The surface we are looking at belongs to an HPr family phosphocarrier protein from Roseburia. The patch covered by our binder, a nanobody, combines helical leucines, an isoleucine and glycines with a loop serine, while aspartates, lysines and arginines supply charge nearby.

Here is the target: MYETVKVIRLSDMDEVKDFVRAAGGCDFDIDVKCDRTFIDAKSLLGMIGLGVKKNLQVCYGGKNENFENVVAKFAVA

And here is the starting nanobody: QLQLVESGGGLVQAGGSLRLSCTASGSTYEMGWFRQGPGKEREFVASITLSSGRMYYVDSVKGRFTISRDNAKNTLYLQMNSLKSEDTAVYYCAAISIDDNGNTVHWGKGTRVTVSS

Structure prediction before any mutation:
């Protein structure tokens, strides 16, 4: 159901907060997958539970310029 | 400062059920449950976001645990069914308060759940 899947890596809690803030600015749903866990990218508690220094799949179907800039900032490769 | 009071923990046999409650002293943006088993790190169990109402679970509890909220009572619930010994842990309520910068995670004192085989 997702048109866009990106892989990111968040190094610390400040980066997690930046990512969650950017996701919160979107009017579409954004899911983050790590291993078998899907969480709401707009959920700070959920993102804390996934942890840092891991590759995360970010899945969404909408477009938001600020969010794309933030995703590109944390993109793997 | 936001206070979180958990209750409902106890000793239960495998296959049994327990319902955990967490009442918040103030308004929250998001609430959830974490747990820490013997010799393990604290791990995410479930959360519910207030803005969307979406619920998320770690794989090991999916289909057995149900998170819910009573907004009128400012109370978070975790219904735990089909309990297994690996569910033995201290369960912590977690919340993000409206009254702070929105950047601080508040933790309860925890409620102990012991599942006997």
């Amino acid at each position: 159901m997702y048109e866009t899947v990106k892989v990111i890596r968040l190094s610390d809690m400040d980066e997690v907060k930046d990512f969650v803030r950017a996701a919160g600015g979107c009017d579409f749903d954004i899911d983050v997958k790590c291993d078998r866990t899907f969480i709401d990218a707009k959920s700070l508690l959920g993102m804390i539970g996934l942890g840092v220094k891991k590759n995360l799949q970010v899945c969404y179907g909408g477009k938001n310029e600020n969010f794309e800039n933030v995703v590109a900032k944390f993109a793997v490769a | 400062q936001l206070q979180l009071v958990e209750s409902g923990g106890g000793l239960v046999q495998a296959g049994g059920s327990l319902r955990l409650s967490c009442t918040a002293s103030g308004s929250t943006y998001e609430m959830g449950w974490f747990r820490q088993g013997p010799g393990k790190e604290r791990e995410f169990v479930a959360s519910i976001t207030l803005s969307s109402g979406r619920m998320y679970y770690v794989d090991s509890v999916k289909g057995r645990f149900t998170i819910s909220r009573d907004n009128a009572k400012n109370t978070l619930y975790l219904q735990m069914n089909s309990l297994k010994s690996e569910d033995t842990a201290v369960y912590y309520c977690a919340a993000i308060s409206i009254d702070d910068n929105g950047n601080t995670v508040h933790w309860g004192k925890g409620t102990r759940v012991t599942v006997s085989s």

All the structures and binding effects came from computation, not from measurement. Residues are numbered sequentially along each chain, without an antibody numbering scheme. Each mutant was made from, and compared with, the best design up to that point, which I will call the parent sequence.

## Mutant 1: N103Y and V105P

With N103Y and V105P, computed binding stayed about level. The binder's Asn103 had only grazed target Lys17, whereas tyrosine made a backbone hydrogen bond with it and rested against target Leu44. Proline gave up valine's contact with target Leu45 and just brushed Ile48. Gain and loss may have cancelled, and neither mutation was kept.

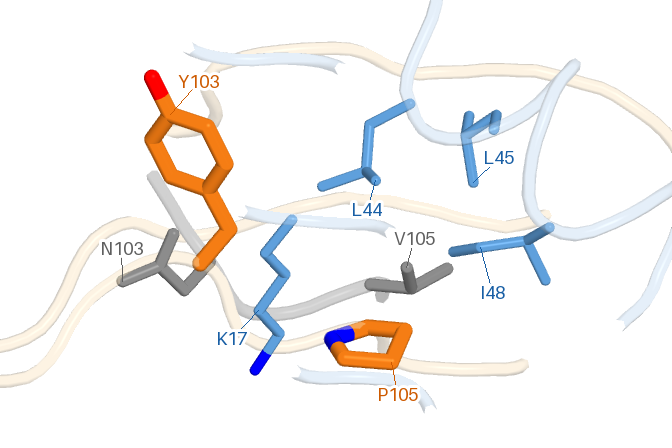
N103Y and V105P are shown near target Lys17, Leu44, Leu45 and Ile48, with old side chains gray, new ones orange and target residues blue. Dashes in these pictures mark polar contacts in a single prediction; a bond that most other predictions lack is treated as absent in the text.

## Mutant 2: A94V and N103S

A94V with N103S left the modelled interface no better or worse, so the parent sequence stayed. Valine leaned on target Leu45, which alanine had hardly reached, and serine made a backbone hydrogen bond with target Lys17. Binder Arg54 gained a salt bridge to target Asp40, but binder Val105 lost its packing against target Leu45.

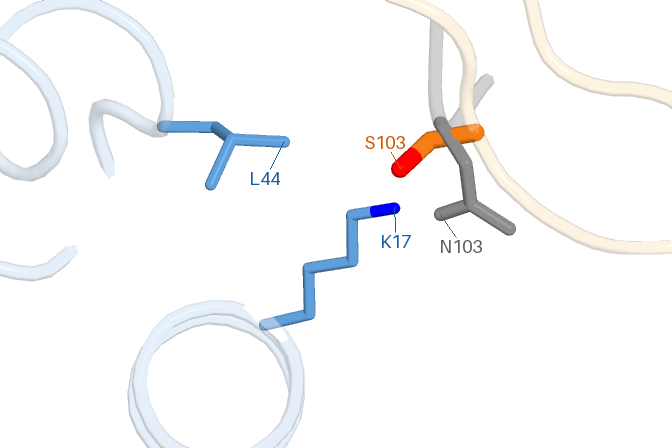
N103S is shown beside target Lys17 and Leu44.

## Mutant 3: E30A and S52I

The mutant carrying E30A and S52I was less likely to bind, by the model. Binder Glu30 had hydrogen-bonded to target Ser43 and the backbone of Leu44 and Leu45, while binder Ser52 had no consistent contact. The mutant could not be placed reliably. Alanine's side chain cannot form those bonds, which is a plausible cause, although the isoleucine may have contributed.

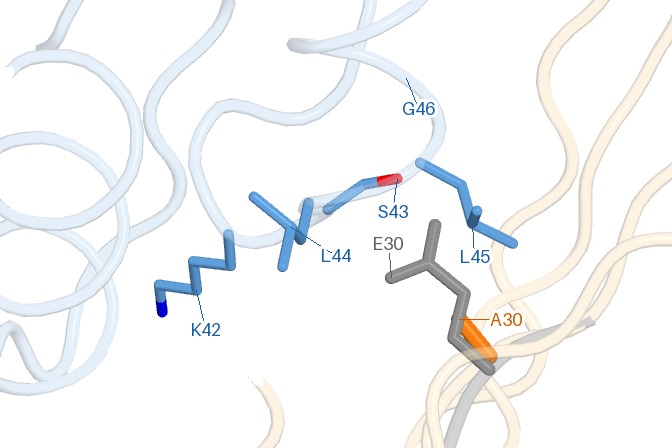
E30A is laid onto the parent's pose, beside target Ser43, Leu44 and Leu45.

## Mutant 4: N101G and V105A

N101G and V105A were expected to make little difference, and were not retained. Binder position 101 had no lasting contact before or after. Alanine at 105 only skimmed target Leu45 and Ile48, suggesting that valine's packing on Leu45 had contributed little.

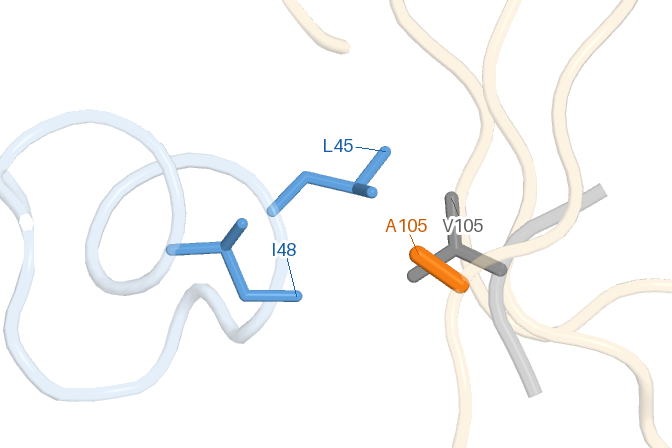
V105A is shown with target Leu45 and Ile48.

## Mutant 5: A94D and I96W

Computed binding went down with A94D and I96W. Binder Ile96 had nestled against target Leu44 and Leu45, with binder Ala94 at the edge of Leu45. No dependable arrangement emerged for the mutant, so we can only infer that a charge beside leucine, an oversized ring, or both suited this hydrophobic spot poorly.

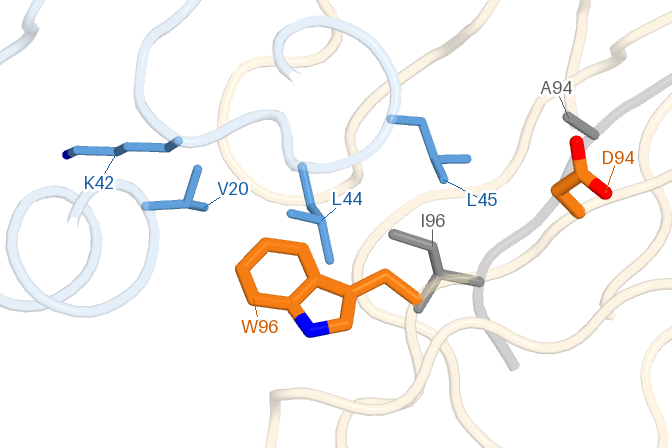
I96W and A94D are shown near target Val20, Lys42, Leu44 and Leu45.

## Mutant 6: R54E and N103Y

By the model, R54E with N103Y was about as likely to bind as the parent sequence, which remained in place. Reversing the charge at binder position 54 removed its salt bridge to target Asp29, and binder Val105 came off target Leu45. The tyrosine lay against target Lys17 and Leu44, perhaps compensating.

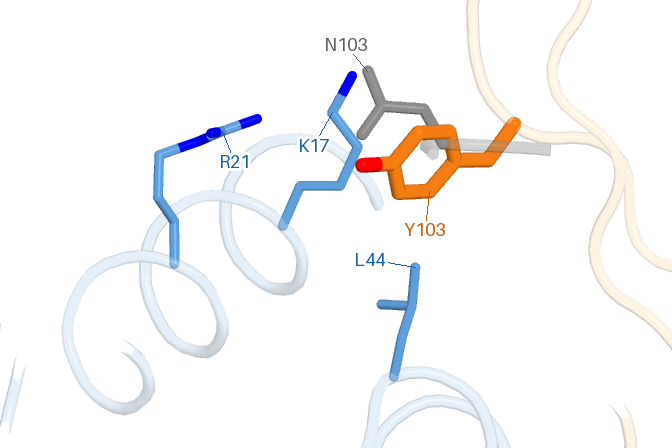
N103Y is shown among target Lys17, Arg21 and Leu44.

## Mutant 7: T49R and V105L

The modelled interface improved with T49R and V105L, and this mutant became the parent sequence. Binder Thr49 had lacked a steady partner, but arginine hydrogen-bonded to the backbone of target Lys42. Leucine packed against target Ile48, where valine had met Leu45, and binder Asn103 settled onto target Leu44. Longer reach may have helped at either position, but we cannot divide the credit.

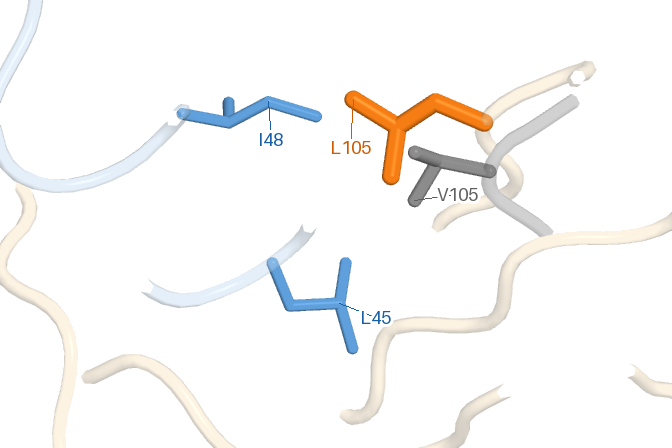
V105L is shown beside target Leu45 and Ile48.

## Mutant 8: E30F and Y56T

Together, E30F and Y56T were expected to hurt. Phenylalanine covered target Lys42, Ser43 and Leu45 but made none of glutamate's hydrogen bonds. Threonine touched target Ile39, replacing tyrosine's packing on Asp40 and Ser43. Binder Arg49 traded its backbone bond for salt bridges to target Asp29 and Asp40, apparently too little to offset the losses.

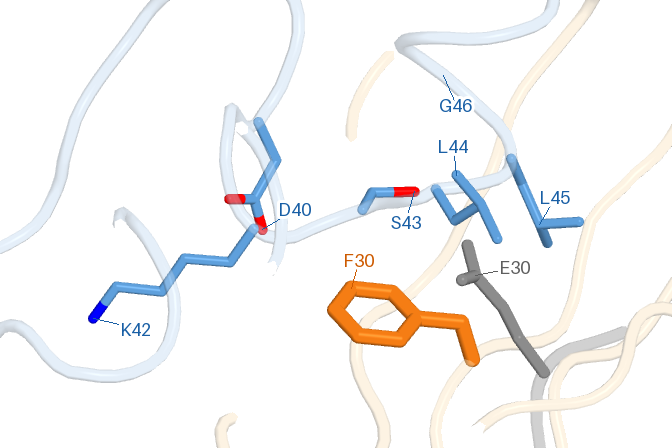
E30F is shown with target Asp40, Lys42, Ser43, Leu44 and Leu45.

## Mutant 9: E30F and Y56F

When E30F came with Y56F, computed binding went down sharply. The model found no trustworthy placement, so the new contacts were unknown, though neither phenylalanine side chain could offer the hydrogen bonding of the residue it replaced. Only binder position 56 differed from the previous mutant, so alongside E30F, phenylalanine there fared worse than threonine.

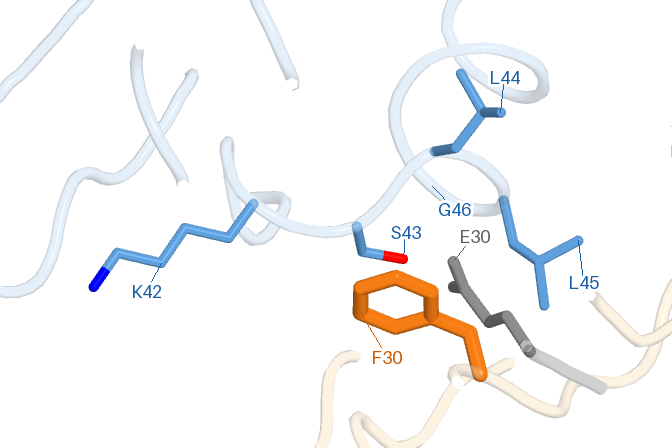
E30F is shown near target Lys42 through Gly46.

## Mutant 10: Y56Q and S97T

Y56Q and S97T sent computed binding up, and both entered the parent sequence. Tyrosine had lain against target Asp40 and Ser43; glutamine hydrogen-bonded to Ser43 and the Asp40 backbone while touching Ile39. Binder Arg49 exchanged its bond to target Lys42 for a salt bridge with Asp40, and binder Arg54 gained one with target Asp31. Binder position 97 had no steady contact either way, making the flexible amide the likelier contributor, though it was not tested alone.

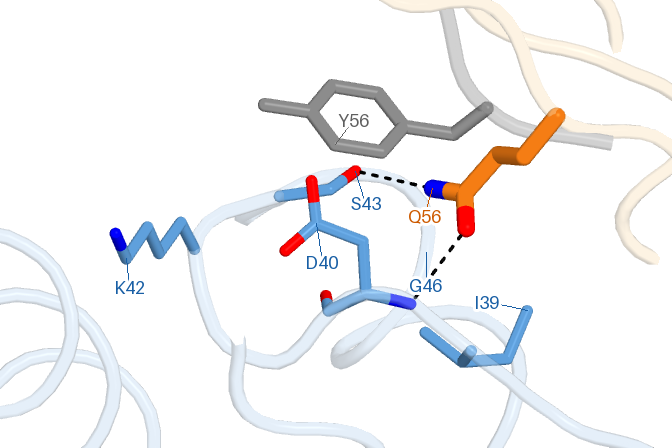
Y56Q is shown beside target Ile39, Asp40 and Ser43.

## Mutant 11: Q56Y and I98V

With Q56Y and I98V, the modelled interface deteriorated greatly. The returning tyrosine packed against target Ile39 and Asp40 and hydrogen-bonded to the latter, but glutamine's bonds to Ser43 and the Asp40 backbone disappeared. Binder Arg49, Arg54 and Leu105 also lost packing, hinting that the ring disturbed the wider fit. Binder position 98 showed no regular contact, although an indirect effect remained possible.

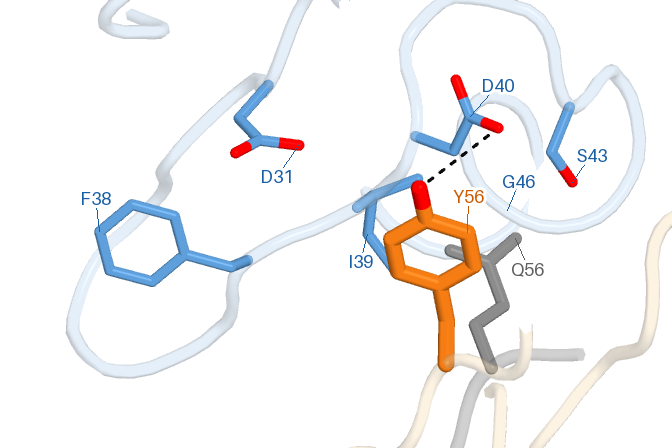
Q56Y is shown among target Asp31, Phe38, Ile39, Asp40 and Ser43.

## Mutant 12: R54Y and L105F

R54Y plus L105F made the nanobody far less likely to bind, by the model. Binder Arg54 had formed salt bridges with target Asp29, Asp31 and Asp40, whereas tyrosine merely rested on Asp40. Phenylalanine reached both Leu45 and Ile48 of the target, but binder Arg49 lost packing on target Lys42 and Ser43. Lost charge pairing is a reasonable explanation, since R54E had been tolerated when the arginine bridged only to Asp29, but the bulkier Phe105 may also have mattered.

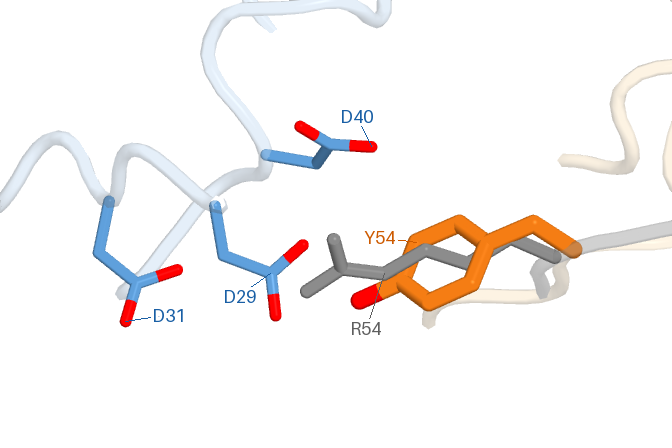
R54Y is shown with target Asp29, Asp31 and Asp40.

## Mutant 13: E30D and R49N

The pair E30D and R49N was expected to hurt binding. Aspartate kept the hydrogen bonds to target Ser43 and the Leu45 backbone but missed the Leu44 backbone. Asparagine lost arginine's salt bridge to target Asp40 and scarcely reached Lys42. Either side chain may have been too short, and a new salt bridge from binder Asp59 to target Arg36 did not rescue the mutant.

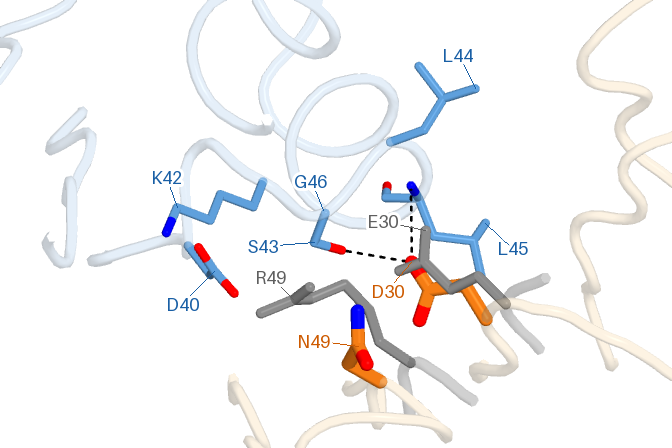
E30D and R49N are shown near target Asp40 and Lys42 through Gly46.

## Mutant 14: E30V and M31I

After E30V and M31I, the modelled interface deteriorated. Valine still sat against target Ser43 and Leu45, but without glutamate's hydrogen bonds. Binder position 31 only brushed target Leu45 in either form. This again suggested that packing alone could not replace the carboxylate.

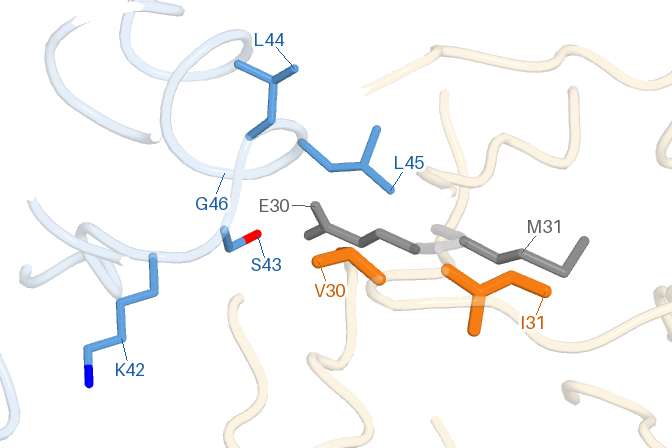
E30V and M31I are shown beside target Ser43, Leu44 and Leu45.

## Mutant 15: R49Q and A94I

Computed binding hardly moved with R49Q and A94I, and neither was carried forward. Glutamine replaced the salt bridge to target Asp40 with a hydrogen bond and stayed against Ser43. Isoleucine met target Leu45, as alanine by then did. A charge at binder position 49 therefore seemed dispensable, although a new salt bridge between binder Asp59 and target Arg36 may have masked a cost.

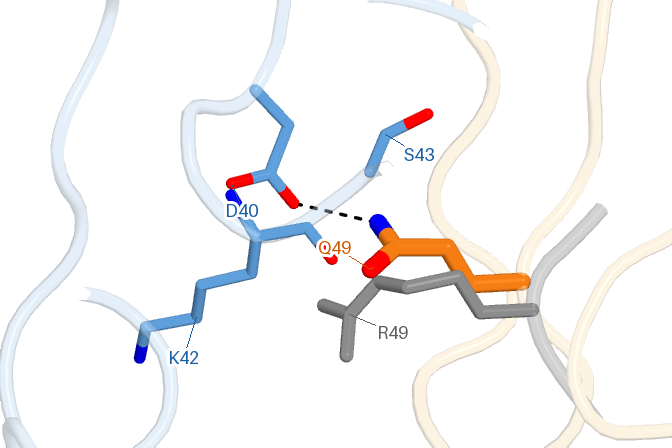
R49Q is shown with target Asp40, Lys42 and Ser43.

## Mutant 16: Y29H and N103F

Y29H and N103F were expected to help, and both joined the parent sequence. Phenylalanine preserved asparagine's backbone hydrogen bond with target Lys17 and its contact with Leu44, while spreading across Lys17, Val20 and Arg21. The hydrocarbon stems of lysine and arginine can make a good bed for a ring. Histidine gave up tyrosine's faint contact with target Lys42. The broader packing may explain the gain, since tyrosine at 103 had covered less in earlier mutants, but the two mutations were never separated.

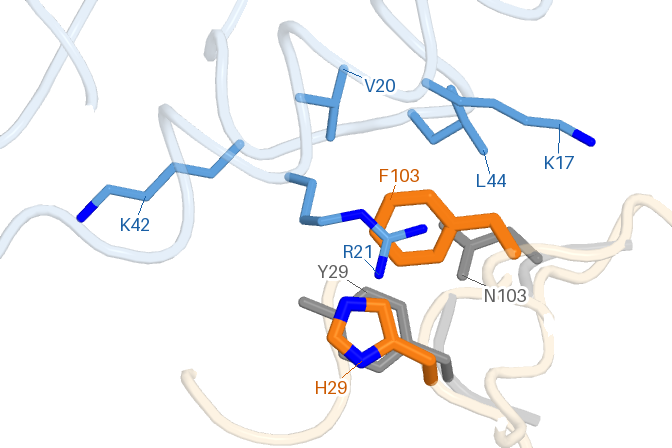
N103F and Y29H are shown near target Lys17, Val20, Arg21, Lys42 and Leu44.

## Mutant 17: R49W and Q56G

With R49W and Q56G, computed binding went down steeply. Tryptophan lost the salt bridge to target Asp40 and only skimmed Lys42, Ser43 and Leu44. Glycine, having no side chain, surrendered glutamine's contacts with target Ile39, Asp40 and Ser43. Binder Phe103 and Leu105 lost contacts too, suggesting that the disruption spread across the interface.

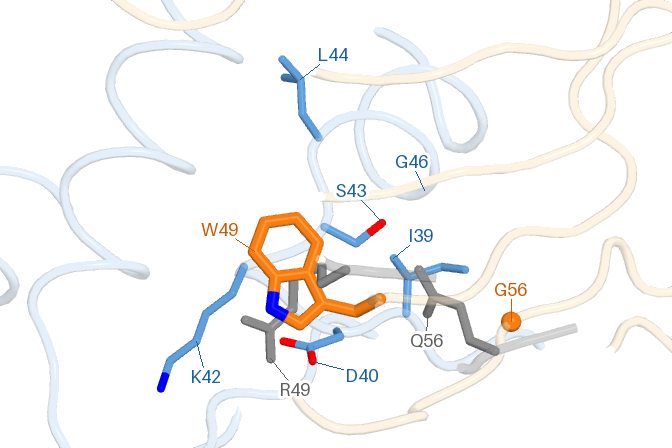
R49W and Q56G are shown among target Ile39, Asp40, Lys42, Ser43 and Leu44.

## What the target asked of a binder

The best design overall was mutant 16, carrying Y29H, T49R, Y56Q, S97T, N103F and V105L. Its interface was predicted with confidence, and by the model it was far more likely to bind than the starting nanobody.

Here is its sequence: QLQLVESGGGLVQAGGSLRLSCTASGSTHEMGWFRQGPGKEREFVASIRLSSGRMQYVDSVKGRFTISRDNAKNTLYLQMNSLKSEDTAVYYCAAITIDDNGFTLHWGKGTRVTVSS

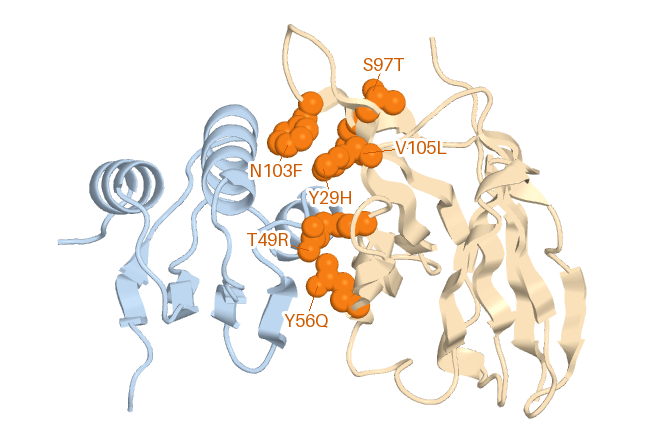
The whole final complex is shown with the target pale blue, the binder pale orange and side chains that differ from the start as orange spheres.

So what should you take away? The mutations came in pairs, which makes each positional preference an inference. The predictions favored a hydrophobic cover over target Leu44, Leu45 and Ile48, supplied by binder Phe34, Phe44, Ala94, Ile96 and Leu105, with binder Phe103 extending it toward target Lys17, Val20 and Arg21. Binder position 94 also tolerated valine or isoleucine.

Beside that cover, they favored polar side chains with enough reach. Binder Glu30 bonded to target Ser43 and the backbone of Leu44 and Leu45, and binder Gln56 to target Ser43 and the Asp40 backbone. Binder Arg54 faced the target's cluster of Asp29, Asp31 and Asp40, while either arginine or glutamine at binder position 49 could engage Asp40.

As for what to avoid, every mutant that replaced binder Glu30 fared worse, even with aspartate. The predictions also disfavored an aromatic ring or glycine at 56, asparagine or tryptophan at 49, an acid at 94 together with tryptophan at 96, and tyrosine at 54 together with phenylalanine at 105. They favored keeping hydrophobic bulk on the target's helices and meeting its serine, exposed backbone and aspartates with long, flexible polar side chains.